User: How does a binder grip small, greasy side chains when arginines lie all around them? That is the problem at this mostly helical site on an anti-sigma factor antagonist from Actinomycetes.

Target: MPDGLGITIETAPGAPVRVTLAGRFDVAEAPRVREAVLQGPAAAAPHLVIDLNAVTFLDSAGLAVLARARRDRALTGASLVLVRPVAEDALRIFRLTRFEDLFTMVDREEAP

Starting minibinder, 90 residues: MRNLTKAEKRDIMIEFLFTILETSIEHQEKQIKKGAKESPALYKRASKRYKQLKKIKADFQAKVDKGPELSTSKDLKSVENQIIAVLNSN

Here is the predicted structure of the unmutated complex.
Amino acid sequence: MPDGLGITIETAPGAPVRVTLAGRFDVAEAPRVREAVLQGPAAAAPHLVIDLNAVTFLDSAGLAVLARARRDRALTGASLVLVRPVAEDALRIFRLTRFEDLFTMVDREEAP
Amino acid sequence: MRNLTKAEKRDIMIEFLFTILETSIEHQEKQIKKGAKESPALYKRASKRYKQLKKIKADFQAKVDKGPELSTSKDLKSVENQIIAVLNSN
Repeated sequence: MPDGLGITIETAPGAPVRVTLAGRFDVAEAPRVREAVLQGPAAAAPHLVIDLNAVTFLDSAGLAVLARARRDRALTGASLVLVRPVAEDALRIFRLTRFEDLFTMVDREEAP
Repeated sequence: MRNLTKAEKRDIMIEFLFTILETSIEHQEKQIKKGAKESPALYKRASKRYKQLKKIKADFQAKVDKGPELSTSKDLKSVENQIIAVLNSN
């Protein structure tokens, strides 16, 4: 049962909404992440942090969710920051697609 | 979380491949404009990548229009590999 993806959403007044992902972010989990980041409090927040530091694998489906979040937030002037994953199997798709340059990525960032 | 069927996974992957294609094409459009002002090498590379991505998108759209159920896992992986190859080309 811990083969999937853990999703944690943290909110606090005056702080970015932080969505922390842990585990495999692939096609099987993409619909859950899409709901977590494109809907509800995350979508409503002017500042969103998606923390990928504990993501162990990320494929094109996961990347497309992130790309959609980027596009939606750019259209409304809302910010998106990604905390960089450390696992090579999560970094690879960013490098292969050259998408790391499209995102604001930071090394591990503390929650508000 | 429920398990996704093969058809559900296929349809999700089709949607995501179009998202990646559209995002990549949009990025090359910006790189073309930047290259036109600042760098002939960037302009040339981005223009070539733009044309290639547009062709991949058109071909993939045409295939999906015939019926999404006709796209195998191997077909979808091939589209993904084509996109990656373009994004790493000179």

Advisor: It has to bury nonpolar surface while accommodating the nearby positive charges, here mainly with its first and third helices. All structures are computed rather than measured, as is every verdict on whether a mutation strengthens, weakens or preserves binding.

User: Binder N88, in helix 3, hydrogen-bonds to target R98 and the backbone of L96. Which binds more tightly, N88Y or its parent, the starting design?

Advisor: The parent, by a wide predicted margin. The variant finds no reliable placement. Tyrosine may be too bulky to reproduce the small amide's hydrogen bonds.

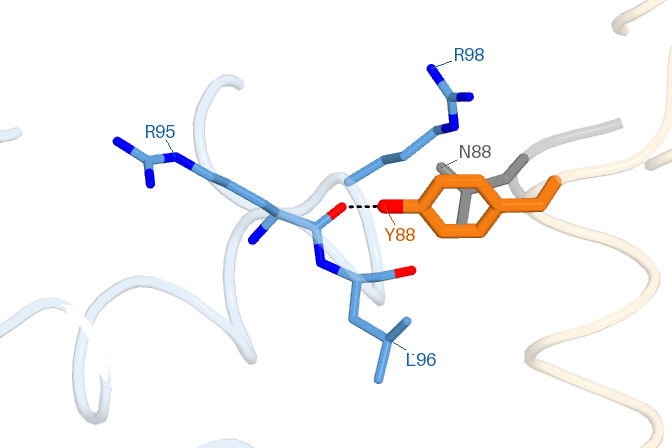
N88Y near target R95, L96 and R98, with the old side chain gray, the new one orange and target residues blue. Here and below, any dashes link polar atoms that lie close in one sampled model; the text goes by what most predictions agree on, which may be fewer bonds.

User: Binder L4, in a loop, touches target A28, and T19, in helix 1, touches target A64. Is L4F+T19S+N88M likely to harm binding?

Advisor: Yes, severe harm is predicted, and the binding mode becomes uncertain. Losing the N88 amide is again a suspect, but the mutations cannot be separated.

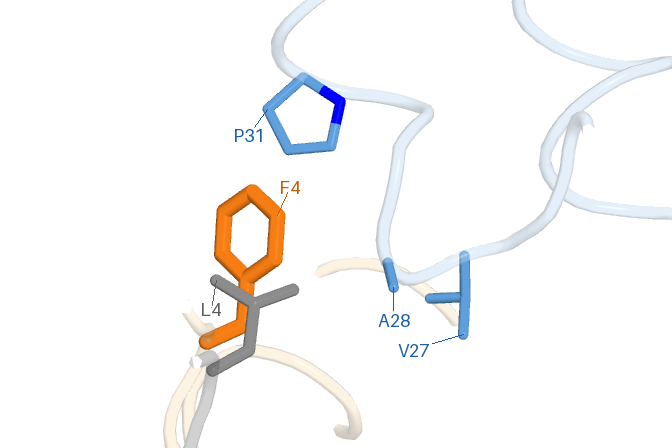
L4F overlaid on the parent's pose, near target V27, A28 and P31.

User: In helix 1, binder E15 forms a salt bridge with target R34, and E22 grazes target R71. In helix 3, E80 hydrogen-bonds to target S60. Should E15H+E22F+E80V be avoided?

Advisor: Yes, predicted binding drops steeply, with no convincing complex. Stripping carboxylates plausibly suits this arginine-rich surface poorly.

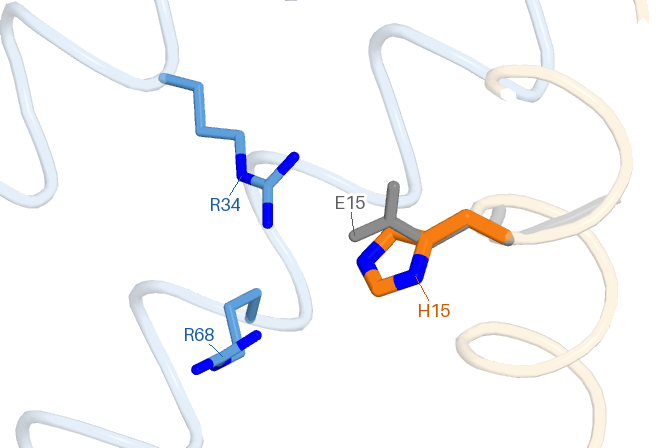
E15H overlaid on the parent's pose, near target R34 and R68.

User: Binder K9, in helix 1, brushes target V27, while I84, in helix 3, rests on target L96. How does K9I+I84G change binding?

Advisor: It is expected to erode binding badly. No dependable pose emerges. Glycine removes a packing side chain and may loosen the helix, though K9I could contribute.

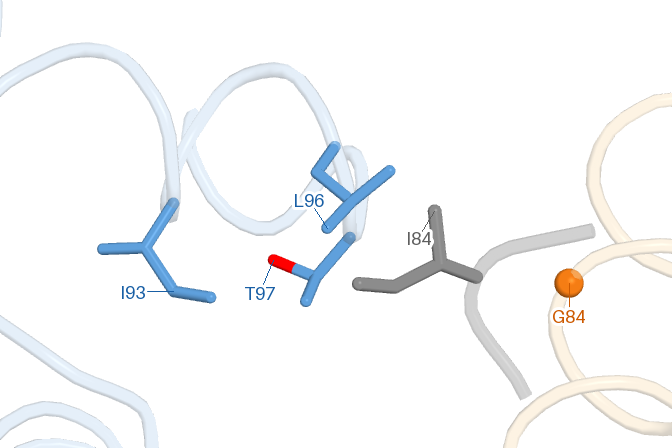
I84G beside target I93, L96 and T97.

User: M13Y+E15H+I84S revisits two of those positions and changes binder M13, which meets target V27 from helix 1. Does variant or parent bind more tightly?

Advisor: The parent is predicted to be far tighter. The variant's placement is unresolved. Polar serine facing leucine, a lost charge and a bulkier residue at 13 could each cost something.

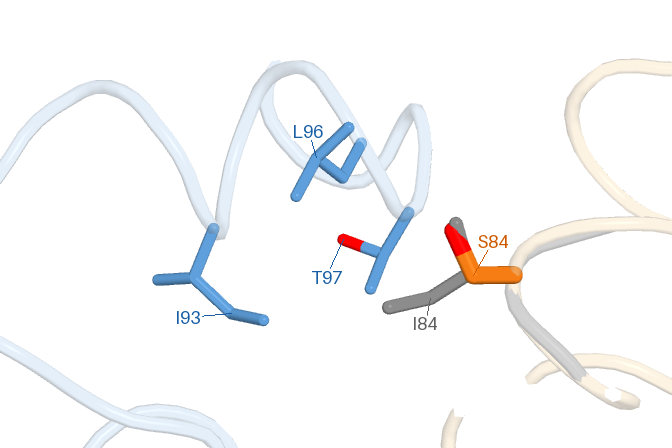
I84S overlaid on the parent's pose, near target I93, L96 and T97.

User: E15K alone reverses the charge paired with target R34. Is that likely to be harmful?

Advisor: Yes, computed binding weakens. Binder K15 has no lasting partner. Elsewhere, binder L87 gains a backbone hydrogen bond to target R98, but binder R49 approaches that same positive residue. The broken salt bridge is a likely cause.

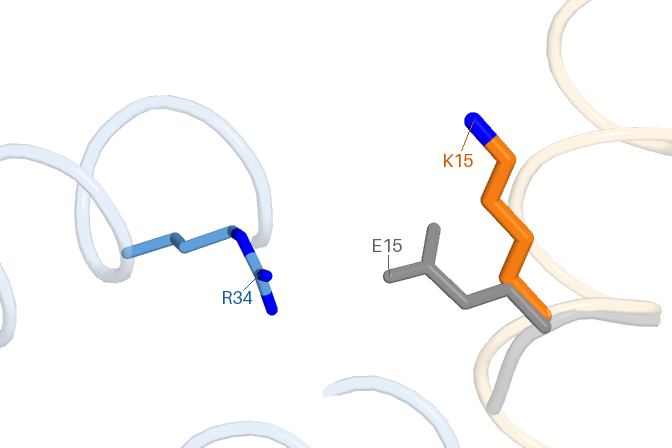
E15K beside target R34.

User: Binder L87, in helix 3, lies against target T97. Should L87V be avoided?

Advisor: No, it boosts predicted binding, and this variant becomes the parent. V87 keeps target T97 and adds packing against R98. The shorter, branched side chain may fit more snugly where the target's helix gives way to a loop.

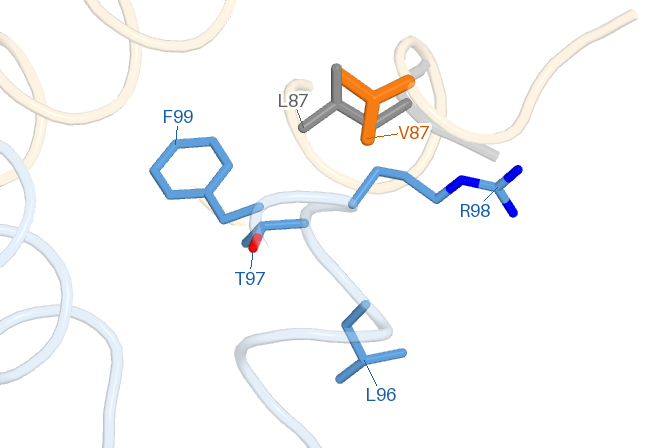
L87V among target L96, T97, R98 and F99.

User: In this parent, binder E22 forms a salt bridge with target R71, and E80 still bonds to target S60. What does E22Q+E80R do?

Advisor: It sharply erodes predicted binding, leaving no trustworthy pose. Removing acids and adding arginine probably makes the binder less compatible with the positive site.

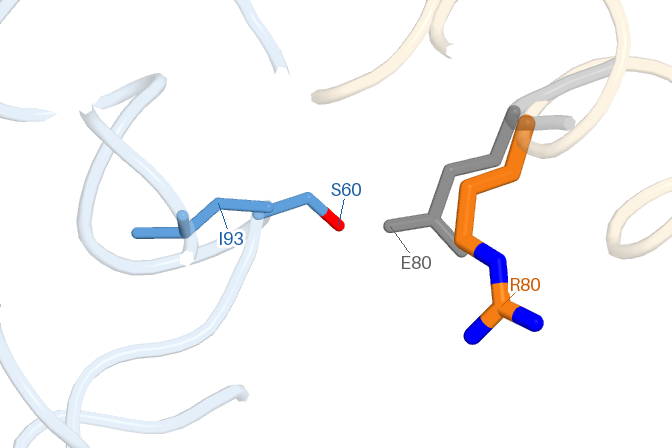
E80R overlaid on the parent's pose, near target S60 and I93.

User: Binder K30, in helix 1, sits near the like charge of target R70. K30L+E80D removes the lysine and shortens the acid bonded to target S60. Which is tighter, variant or parent?

Advisor: The predictions favor the parent. L30 only skims target L102, and D80 hardly reaches target S60, although binder H27 gains contacts with target R98 and D101. Glutamate's reach may matter, but this trial does not isolate it.

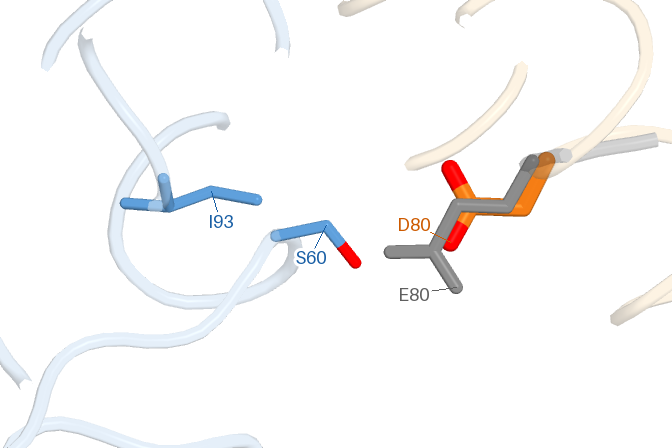
E80D beside target S60 and I93.

User: Binder F16, in helix 1, covers target A30, A61, A64 and V65. N88 keeps its hydrogen bonds and also leans on target R98. Is F16L+N88V likely to hurt?

Advisor: Yes, a large loss is predicted, with no settled arrangement. Valine cannot make the amide's hydrogen bonds, and leucine reshapes the packing; either could be responsible.

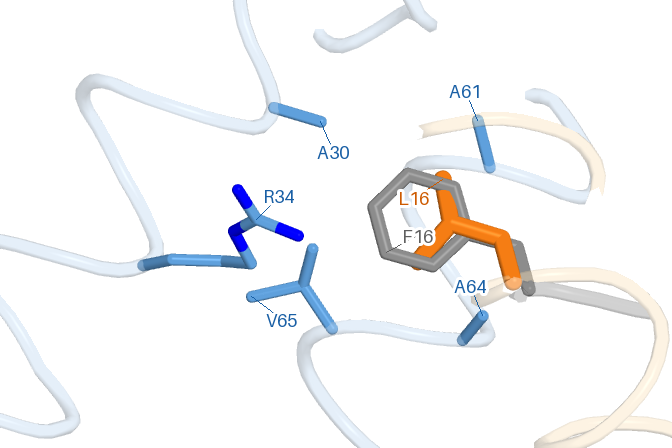
F16L among target A30, R34, A61, A64 and V65.

User: Along binder helix 1, I12 lightly touches target V27 and P31, while E15 and E26 pair with target R34 and R70, respectively. Should I12E+E15Q+E26R be avoided?

Advisor: Yes, modelled binding falls greatly. The binder sits differently: E12 forms salt bridges with target R34 and R68, Q15 meets target R71, and R26 has no stable partner. The new ion pairs apparently cannot replace the original arrangement.

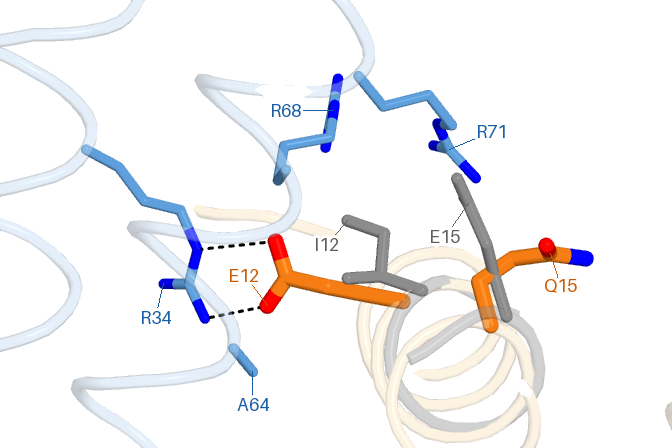
I12E+E15Q near target R34, A64, R68 and R71, with the parent overlaid on the new pose.

User: Binder I20, in helix 1, nestles against target L63, A64 and F99. How does F16A+I20Y+E26N, which also removes the ring at 16 and the acid facing target R70, change binding?

Advisor: Predicted binding deteriorates markedly, and no clear pose remains. Tyrosine might crowd the space isoleucine fills, but the other mutations confound that reading.

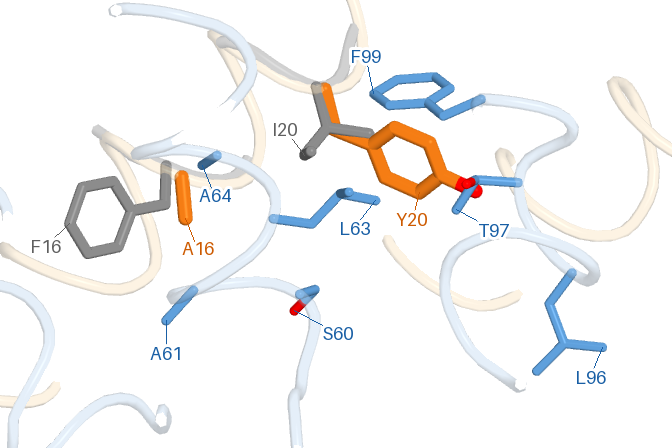
F16A+I20Y overlaid on the parent's pose, near target A61, L63, A64 and F99.

User: Binder H27, in helix 1, contacts target L102; S47, in helix 2, has no consistent target contact; N88 bonds to target L96 and R98. Which binds more tightly, H27V+S47V+N88S or the parent?

Advisor: The variant, by a large predicted margin, so all three mutations carry forward. Binder V27 packs against target R98, F99 and L102, V47 stays unengaged, and S88 just grazes target L96. Binder L4, F16 and T19 gain packing, K30 leaves target R70, and I84 loses its hold on target L96. A better nonpolar fit at binder position 27 is plausible, but no single mutation can take the credit.

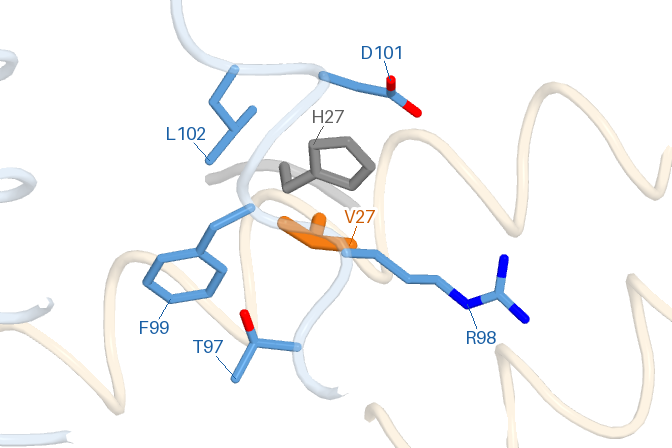
H27V beside target R98, F99, D101 and L102.

User: Binder M1, in a loop, now brushes target E35, much as S88 brushes target L96. Is M1S+S88N likely to be harmful?

Advisor: Yes, binding is expected to weaken. S1 has no steady contact. N88 recovers its hydrogen bonds and I84 its packing, but binder L4, T19 and K30 lose packing, and K30 again nears target R70. Local gains may be outweighed along the rest of the interface.

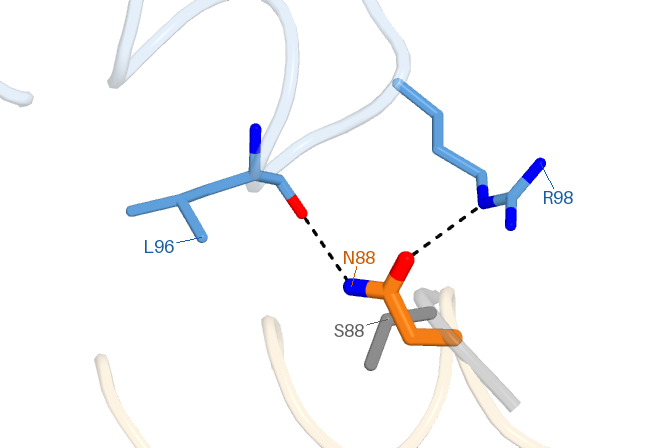
S88N near target L96 and R98, with the parent overlaid on the new pose.

User: Binder F16 now reaches target R34 as well as its earlier partners, and I20 still meets target L63, A64 and F99. Should F16V+I20V be avoided?

Advisor: Yes, computed binding drops. V16 contacts target S60, A61 and A64, while V20 only skims target S60, A64 and F99. Binder L4 and I12 gain packing and T19 loses some. Shrinking both residues may leave the center underfilled.

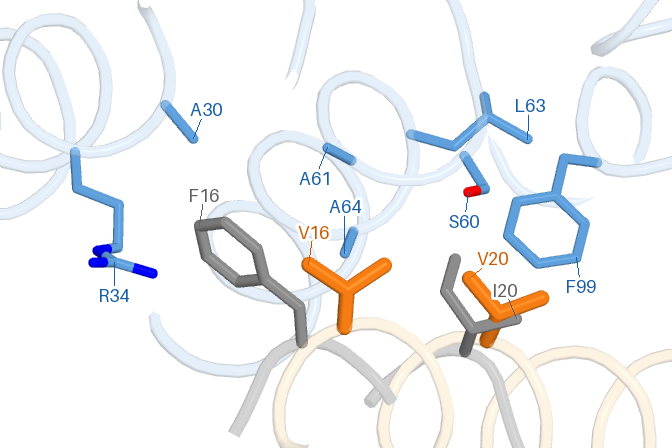
F16V+I20V among target S60, A61, L63, A64 and F99.

User: F16A+S88N replaces that broadly packed ring and the serine grazing target L96. What happens to binding?

Advisor: Predicted binding improves, making this the parent. The pose shifts: A16 sits against target A61, N88 regains its hydrogen bonds, binder L4 reaches target A28, and binder K9 and I12 settle on target V27. Binder E15 gives up salt bridges to target R34 and R68, and T19 loses target A67. Alanine may permit a seating that suits N88. Both mutations appeared in losing combinations, so context seems important.

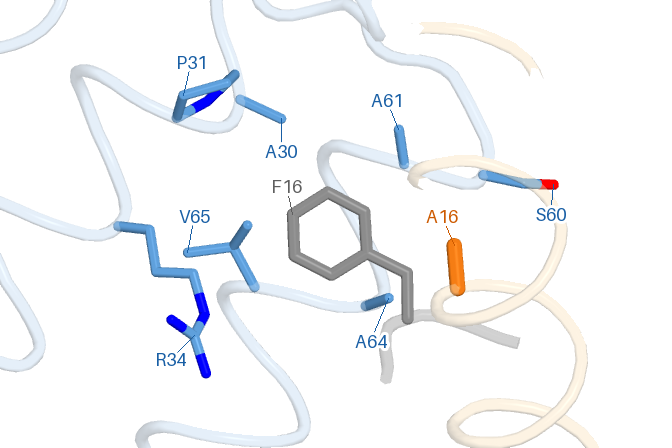
F16A among target A30, S60, A61, A64 and V65.

User: Binder A16 touches target A61. Compare A16L with the parent: which binds more tightly?

Advisor: The parent, according to the predictions. L16 reaches target A64 and V65, and the pose moves again. Binder E15 recovers its salt bridge to target R34, and I12 and M13 find new packing, but L4 loses target A28, and K9 and I12 lose target V27. Leucine's bulk probably disturbs the seating that alanine allows.

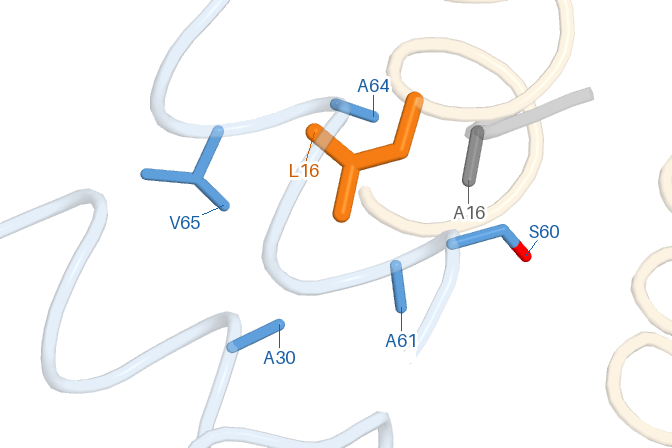
A16L among target A30, S60, A61, A64 and V65.

User: Which design ranks highest overall?

Advisor: The one carrying F16A+H27V+S47V+L87V, with asparagine back at 88. It has a confidently modelled interface and is predicted to bind far better than the start.

Final sequence: MRNLTKAEKRDIMIEALFTILETSIEVQEKQIKKGAKESPALYKRAVKRYKQLKKIKADFQAKVDKGPELSTSKDLKSVENQIIAVVNSN

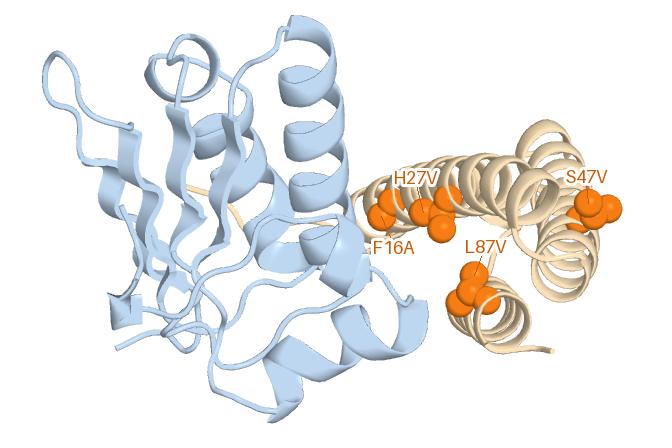
The final complex, with the target pale blue, the binder pale orange and side chains that differ from the start as orange spheres.

User: What does this target want from a binder?

Advisor: The predictions favor a largely nonpolar strip along helix 1 and the preceding loop. Binder L4, K9, I12 and M13 cover the patch at target V27, A28 and P31. Binder A16 and T19 meet target A61 and A64, while I20 and T23 rest on target F99. In this pose, position 16 prefers alanine to leucine. Valines at binder 27 and 47 came with the large gain, but final contacts do not explain their contribution.

On helix 3, the favored residues are isoleucine at 84 against target L96, compact valine at 87 against target T97, and glutamate at 80 reaching target S60. Position 88 suits a small polar residue, asparagine or serine depending on its companions.

Acids suit the surrounding arginines, though pairings move with the pose: binder E26 ends up with target R71. The predictions argue against lysine at 15 and, less directly because the mutations came in groups, against arginine at 26 or 80, tyrosine at 20, and glycine or serine at 84. Bulky or nonpolar residues at 88 also fare poorly.